Designing a minibinder for a Flavobacteriaceae four helix bundle protein

How can a small protein grip a surface that mixes charged, aromatic and aliphatic groups? Covering nonpolar atoms is generally favorable, but any polar group taken out of water needs a new partner. Our target, a four helix bundle protein from Flavobacteriaceae, poses this problem to a helical minibinder of 69 residues.

Target sequence: MEYKELEVWKKSRILVNKLYEITKTFLKDELYGLTNQMRRSAISIPSNIAEGCGRRTSADTLQFLHISRGSLYELETQSYLALDQNYFEIKQHQILLAQILKCKKLLNGFINYYKNL

Starting binder: GIEKLFKQLMASNDYDESLQLYDEILAILMVMEDEGLGKTKEYKEFYKRFKESLKYIKKKFPDLFAALQ

Predicted starting complex, target first:
Amino acid sequence: MEYKELEVWKKSRILVNKLYEITKTFLKDELYGLTNQMRRSAISIPSNIAEGCGRRTSADTLQFLHISRGSLYELETQSYLALDQNYFEIKQHQILLAQILKCKKLLNGFINYYKNL
Amino acid sequence: GIEKLFKQLMASNDYDESLQLYDEILAILMVMEDEGLGKTKEYKEFYKRFKESLKYIKKKFPDLFAALQ
Repeated sequence: MEYKELEVWKKSRILVNKLYEITKTFLKDELYGLTNQMRRSAISIPSNIAEGCGRRTSADTLQFLHISRGSLYELETQSYLALDQNYFEIKQHQILLAQILKCKKLLNGFINYYKNL
Repeated sequence: GIEKLFKQLMASNDYDESLQLYDEILAILMVMEDEGLGKTKEYKEFYKRFKESLKYIKKKFPDLFAALQ
């Protein structure tokens, strides 16, 4: 039984894949700027979920889940910054936000579960 | 315990809640396995029910499950 079966992890992995697909179309100059930052934020989400699952106490697990949630907010913010630069079509951005919302709901539920142990 | 979570999952009419309960059940199973209970009859029965619960969620919420894949 592994963290890779968690729906929160699976959804965050899908979010990373969609983010990489979308950012391939961003201005080439952003590869080391906004694109890099968004990709780092996205990768951090499933990475910290997995790290939390490797911890021995609920308090340690929560610490990593909070980091993962912080990265979701970072990515969301960065997506609006990319929208402001006209790097997103509005429909693409709406799709990304829906995936972010899916991850937020599952992650908040998972955090709340560990908080109440 | 885990039985309460299974009951809540089977009763839930909310897709997001169902996936949350699924992950909570899995969290308990991961702890049981780490504690060396992974070969017990009890664990194996819970694990089987856990796998079926995702199939149940997919059948109960087919449109939502298919959306945003």

All structures and binding effects described here are computed, with none measured in an experiment. Each mutant is built on the best design so far and compared with it.

1. Does predicted binding go up, go down or stay flat with I28G/D34K? Up, and both mutations are carried forward. The binder's Asp34 has no stable partner, whereas Lys34 hydrogen-bonds to the backbone of target Cys53 and Arg55, as suits a long side chain tipped with a donor. Binder position 28 only grazes target Tyr113 before and after. Among other shifts, binder Tyr22 gains a hydrogen bond to the backbone of target Glu5. The lysine offers the more visible explanation, but neither mutation is tested alone.

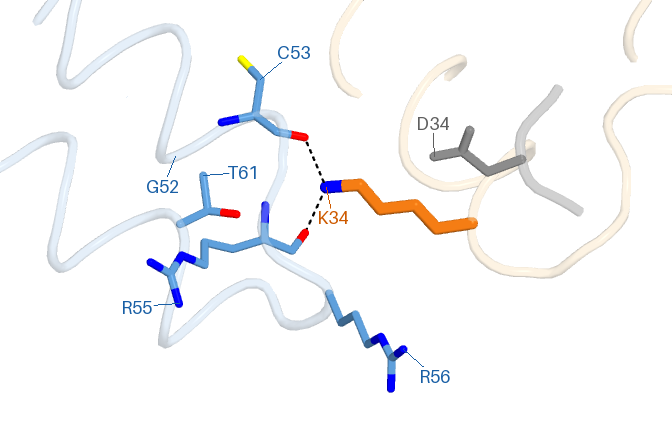
D34K near target Cys53, Arg55 and Arg56, with the old side chain in gray, the new one in orange and target residues in blue. Only one of the repeated predictions is pictured each time, with dashes for its possible hydrogen bonds; only those that persist from model to model count as bonds in the text.

2. Is D23Y predicted to harm binding? Yes, severely, so Asp23 stays. This binder aspartate lies against target Leu6 and Glu7 and hydrogen-bonds to the backbone of Glu7 and Val8. The tyrosine mutant cannot be placed reliably on the target. A small carboxylate is well suited to accepting bonds from backbone NH groups, a job that a bulky ring presumably cannot take over.

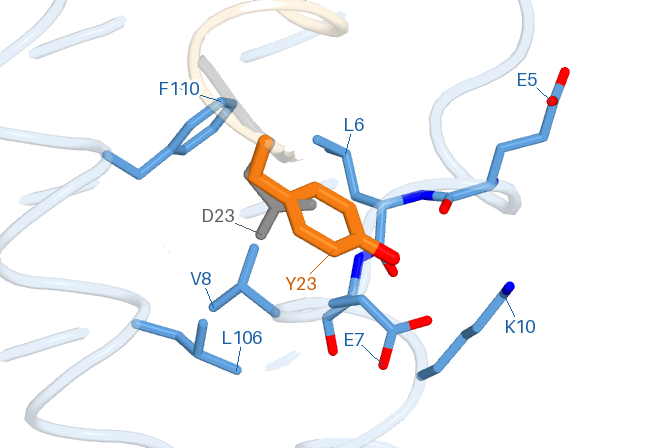
D23Y laid onto the earlier design's pose, near target Leu6, Glu7 and Val8.

3. Were the binder to carry L19Y, how would it fare? It is predicted to do far worse, and Leu19 is retained. Both side chains touch target Glu7, while binder Leu68 loses its contact with target Lys102. The larger ring may fit poorly here, but these modest changes do not explain so large a drop.

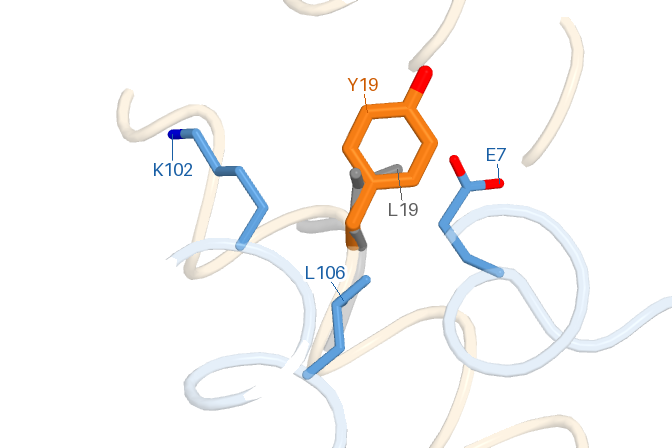
L19Y with target Glu7, Lys102 and Leu106.

4. What does L68K do to binding strength? Computed strength increases, making this the best design so far. Leu68, in the binder's fourth helix, rests against target Lys102, whereas Lys68 hardly reaches it. No new interaction appears, so the contacts leave the gain unexplained.

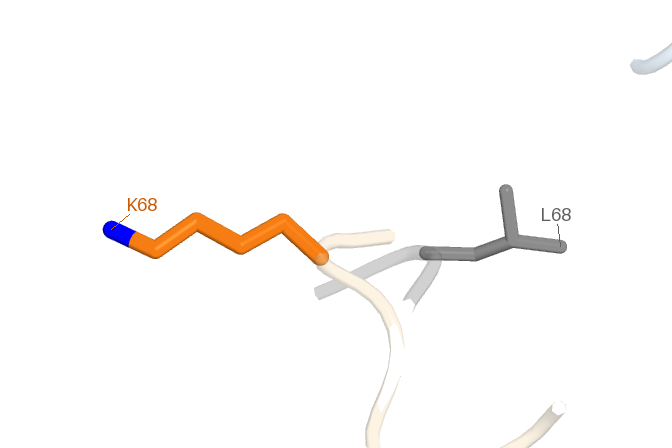
L68K with the old binder laid onto the new pose and no target residue close enough to draw.

5. Is the L29A mutant a tighter or a looser binder? Neither: predicted affinity is about the same, and Leu29 stays. Alanine still touches target Met1, as leucine does, although binder Met30 loses contact with target Cys53. The extra bulk of leucine seems to add little.

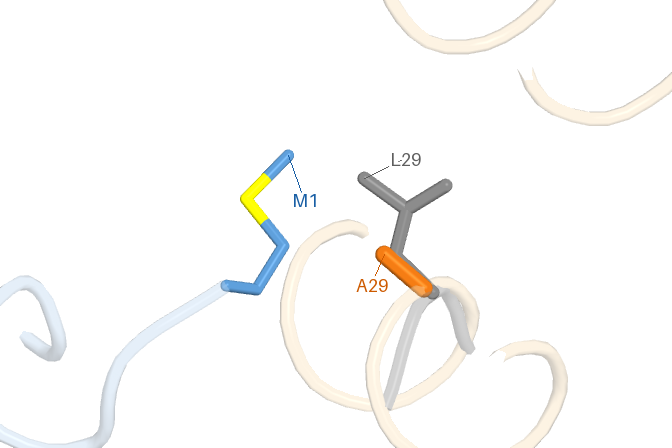
L29A beside target Met1.

6. Up, down or flat: where does L26G send predicted binding? Sharply up, and the mutation is kept. Binder Leu26 lies against target Met1, Glu5 and Leu6, while glycine only brushes Met1 and Leu6. However, the binder's third helix gains contacts: Tyr43 hydrogen-bonds to the backbone of target Met1, and Leu54 meets target Glu7. Removing the side chain plausibly lets the target's N-terminal segment settle closer, outweighing glycine's usual cost in a helix.

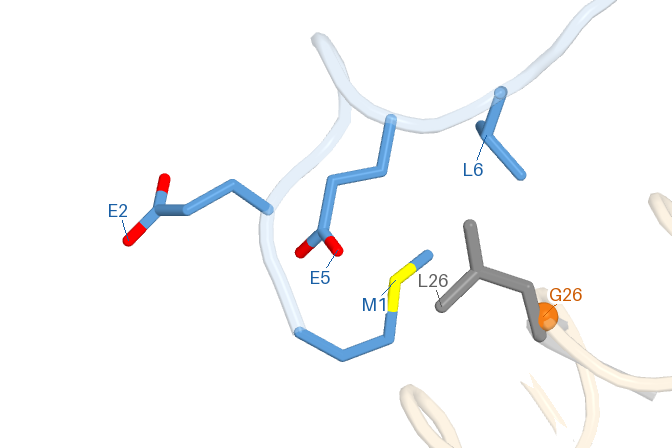
L26G with target Met1, Glu2, Glu5 and Leu6.

7. Is G28A/K68L deleterious? No, it is predicted to be neutral, and neither mutation is adopted. Binder Ala28 skims target Tyr113 much as glycine does. In the best design so far, Lys68 now touches target Lys102 and shares a backbone-mediated hydrogen bond with it; leucine keeps only the touch. Undoing the earlier L68K gain shows no clear cost, perhaps because the surroundings have changed or because Ala28 compensates.

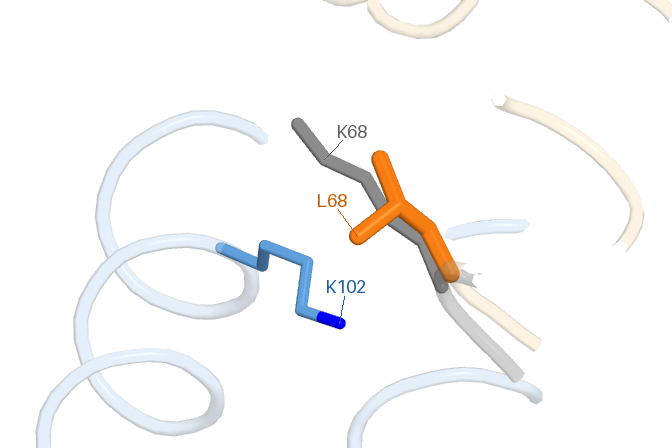
K68L beside target Lys102.

8. How would a binder carrying Q20T/L29W fare? Far worse, by prediction, so both mutations are dropped. Binder Gln20 touches target Leu106, but the shorter threonine finds no lasting partner. Binder position 29 leaves target Met1 for Tyr80, and the binder as a whole sits differently. Tryptophan may be too large for the original arrangement, and threonine is a poor helix former, but their effects cannot be separated.

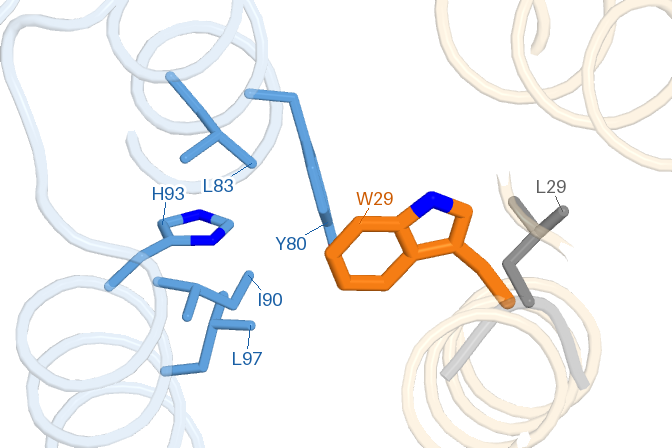
L29W with the old binder laid onto the new pose, near target Tyr80, Leu83 and His93.

9. What impact does L54Y have on binding strength? Modelled strength is essentially unaffected, and Leu54 remains. Tyrosine preserves leucine's contact with target Glu7 and adds hydrogen bonds to target Glu7 and Lys10. Meanwhile, binder Lys34 trades its bond to the target's Cys53 backbone for one to Thr61. New hydrogen bonds need not bring a net gain, possibly because they replace equally good bonds to water.

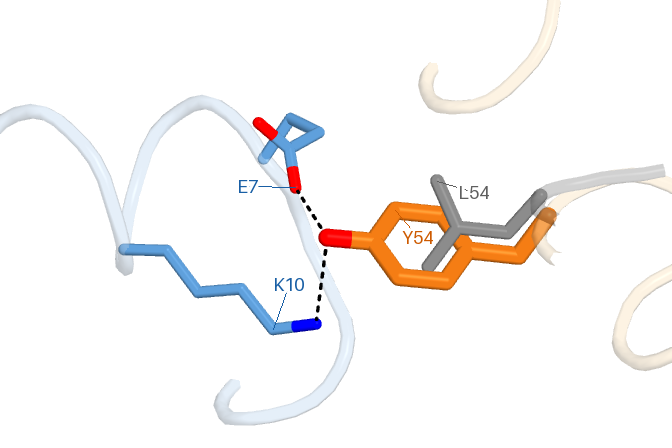
L54Y with target Glu7 and Lys10.

10. Does D23K make the binder tighter or looser? Much looser, according to the prediction, so Asp23 is retained. No dependable arrangement of the complex emerges with lysine. Its long, positively charged side chain cannot accept the hydrogen bonds that aspartate receives from the backbone of target Glu7 and Val8, a likely cause shared with D23Y.

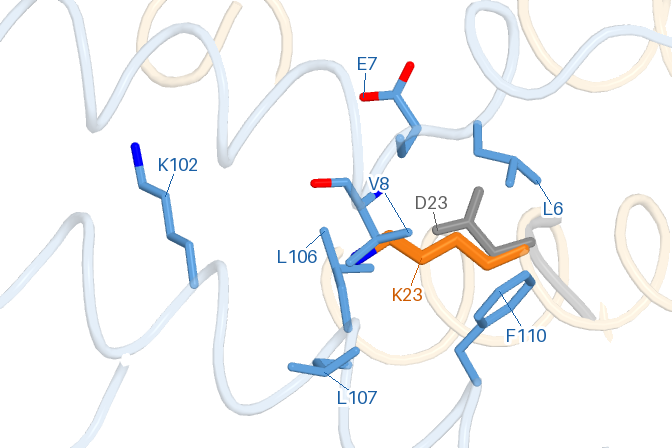
D23K laid onto the earlier design's pose, near target Leu6, Glu7, Val8 and Phe110.

11. With K68W, is computed binding up, down or flat? Flat, and Lys68 stays. Where lysine touches and hydrogen-bonds to target Lys102, tryptophan spreads across target Lys11, Ala98, Gln99 and Lys102 without that bond. Binder Asp16 also gains a salt bridge to target Lys102. Covering more of this largely polar patch is apparently not enough to help.

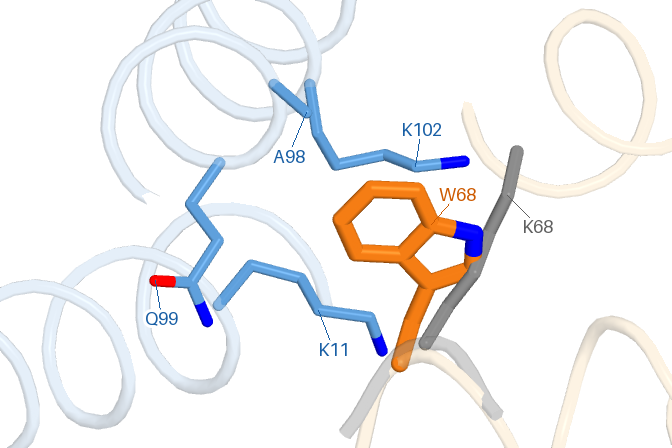
K68W with target Lys11, Ala98, Gln99 and Lys102.

12. Is K68D harmful to binding? No, it is predicted to be advantageous, and this mutant becomes the best design so far. Binder Asp68 gives up lysine's hydrogen bond but forms salt bridges with target Lys11 and Lys102. A negative charge now faces positive neighbors, a match that leucine, lysine and tryptophan cannot offer and the probable source of the gain.

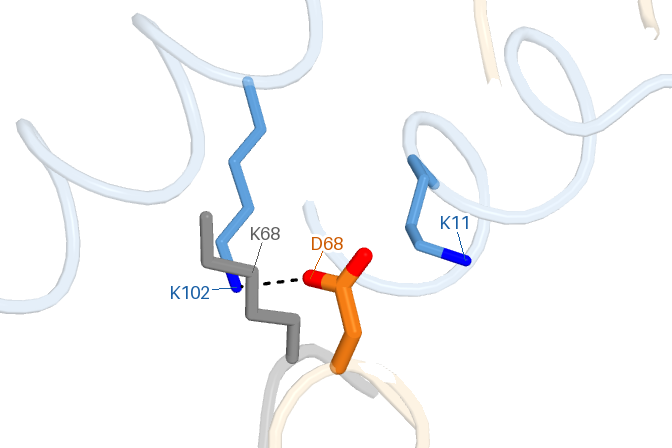
K68D with target Lys11 and Lys102.

13. If the binder carried E24R, how would it compare? Its expected binding is on par with the best design so far, which keeps Glu24. Both side chains lean on target Tyr113, and arginine adds a hydrogen bond to the backbone of target Gly109. Since reversing the charge matters so little, this position does not appear to depend on it.

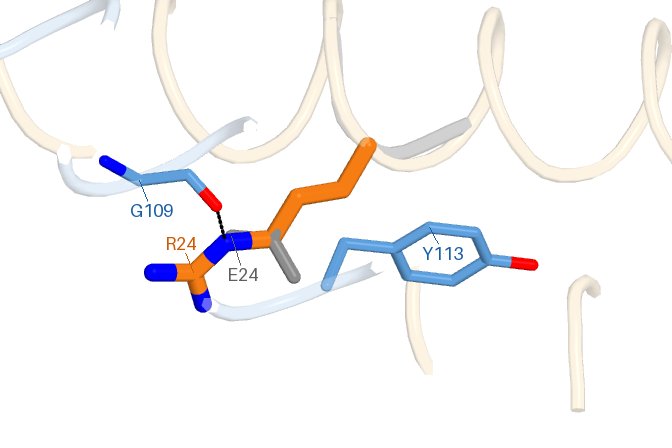
E24R with target Gly109 and Tyr113.

14. How does D23I affect binding strength? Predicted strength falls steeply, and the mutation is discarded. Isoleucine touches target Glu7, Leu106, Gly109 and Phe110 but forfeits aspartate's bonds to the Glu7 and Val8 backbone. Binder Tyr22 also loses its bond to target Glu5, while binder Val31 gains contacts with target Tyr113, Tyr114 and Leu117. Nonpolar contact seems a poor substitute for satisfying the target's backbone, consistent with the tyrosine and lysine results at position 23.

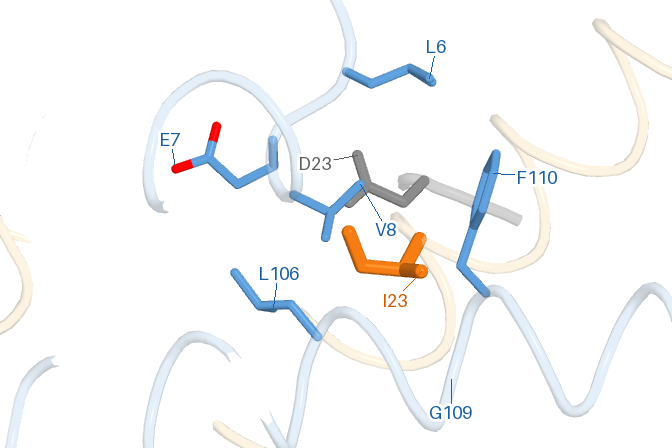
D23I with target Glu7, Val8, Leu106 and Phe110.

15. Is Q20I/M30F tighter or looser than the best design so far? Neither: computed affinity roughly matches, and the pair is not carried forward. Binder Ile20 still touches target Lys105 and Leu106, but lacks glutamine's hydrogen bond to the Lys105 backbone and its contact with Gly109. Binder Phe30 meets the same target residues as methionine: Met1, Glu2, Tyr3, Leu6 and Cys53. Both mutations may be tolerated, or one may offset the other.

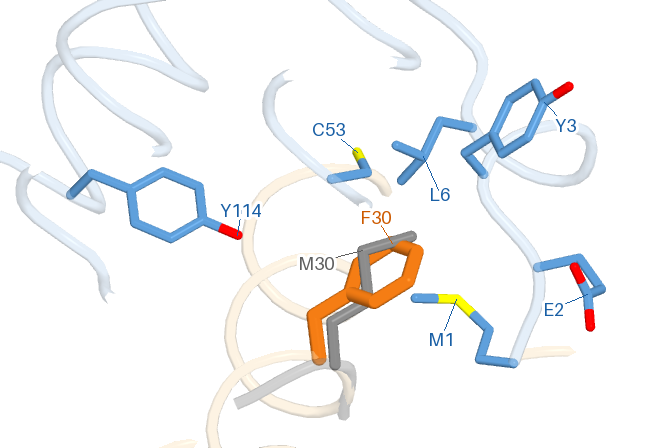
M30F with target Met1, Glu2, Tyr3, Leu6 and Cys53.

16. Does E33S move predicted binding up or down, or leave it flat? Down, so Glu33 stays. This binder glutamate hydrogen-bonds to the backbone of target Met1, whereas serine makes no consistent contact. Serine is probably too short to reach, and it lacks a negative charge to complement the target's amino terminus.

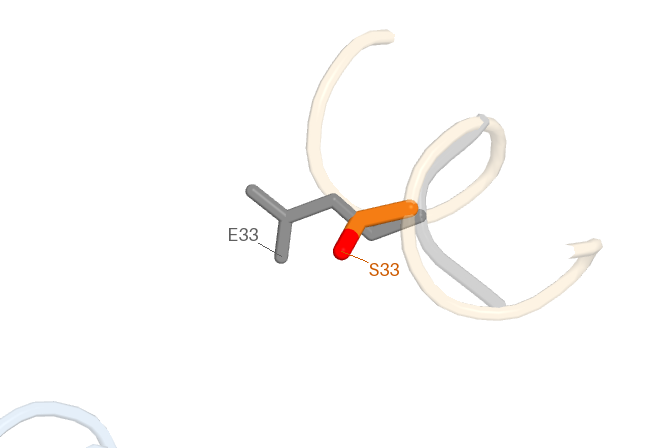
E33S with the old binder laid onto the new pose and no target residue near enough to show.

The best design overall is the mutant from trial 12. It differs from the start by L26G/I28G/D34K/L68D and is predicted to bind far better.

Final binder: GIEKLFKQLMASNDYDESLQLYDEIGAGLMVMEKEGLGKTKEYKEFYKRFKESLKYIKKKFPDLFAADQ

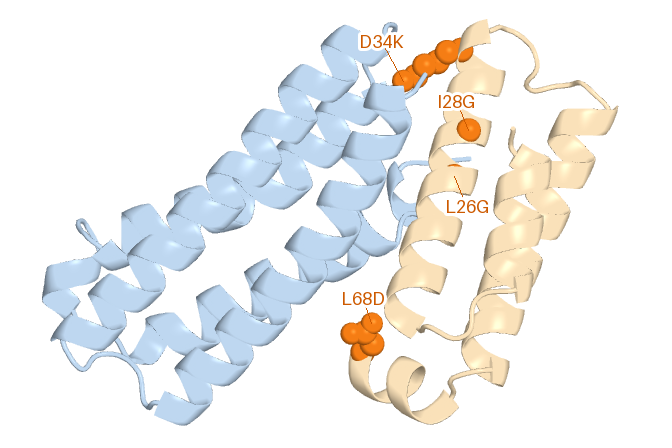
The whole final complex, with the target in pale blue, the binder in pale orange and the side chains that differ from the start as orange spheres.

What, then, does this target want? The predictions favor a binder whose second helix supplies partners for the target's backbone. The clearest requirement is binder Asp23, a compact acceptor facing target Glu7 and Val8. Long polar side chains extend the pattern, with binder Glu33 reaching target Met1 and binder Lys34 reaching target Cys53 and Arg55, although Lys34 shows its benefit only alongside Gly28.

The predictions also favor glycine at binder position 26, apparently to make room for the target's N-terminal segment, and aspartate at 68, opposite target Lys11 and Lys102. Leucine is preferred to tyrosine at binder position 19, and a sizeable nonpolar side chain fits at 30. Arginine at 24, alanine at 29 and tyrosine at 54 are tolerated without clear gain.

The changes to avoid, on this computed evidence, are replacing the binder's Asp23 with an aromatic, basic or aliphatic residue, placing tyrosine at 19, shortening Glu33 to serine, and combining Thr20 with Trp29. Matching backbone groups, charge and available space appears to count for more here than simply adding contacts.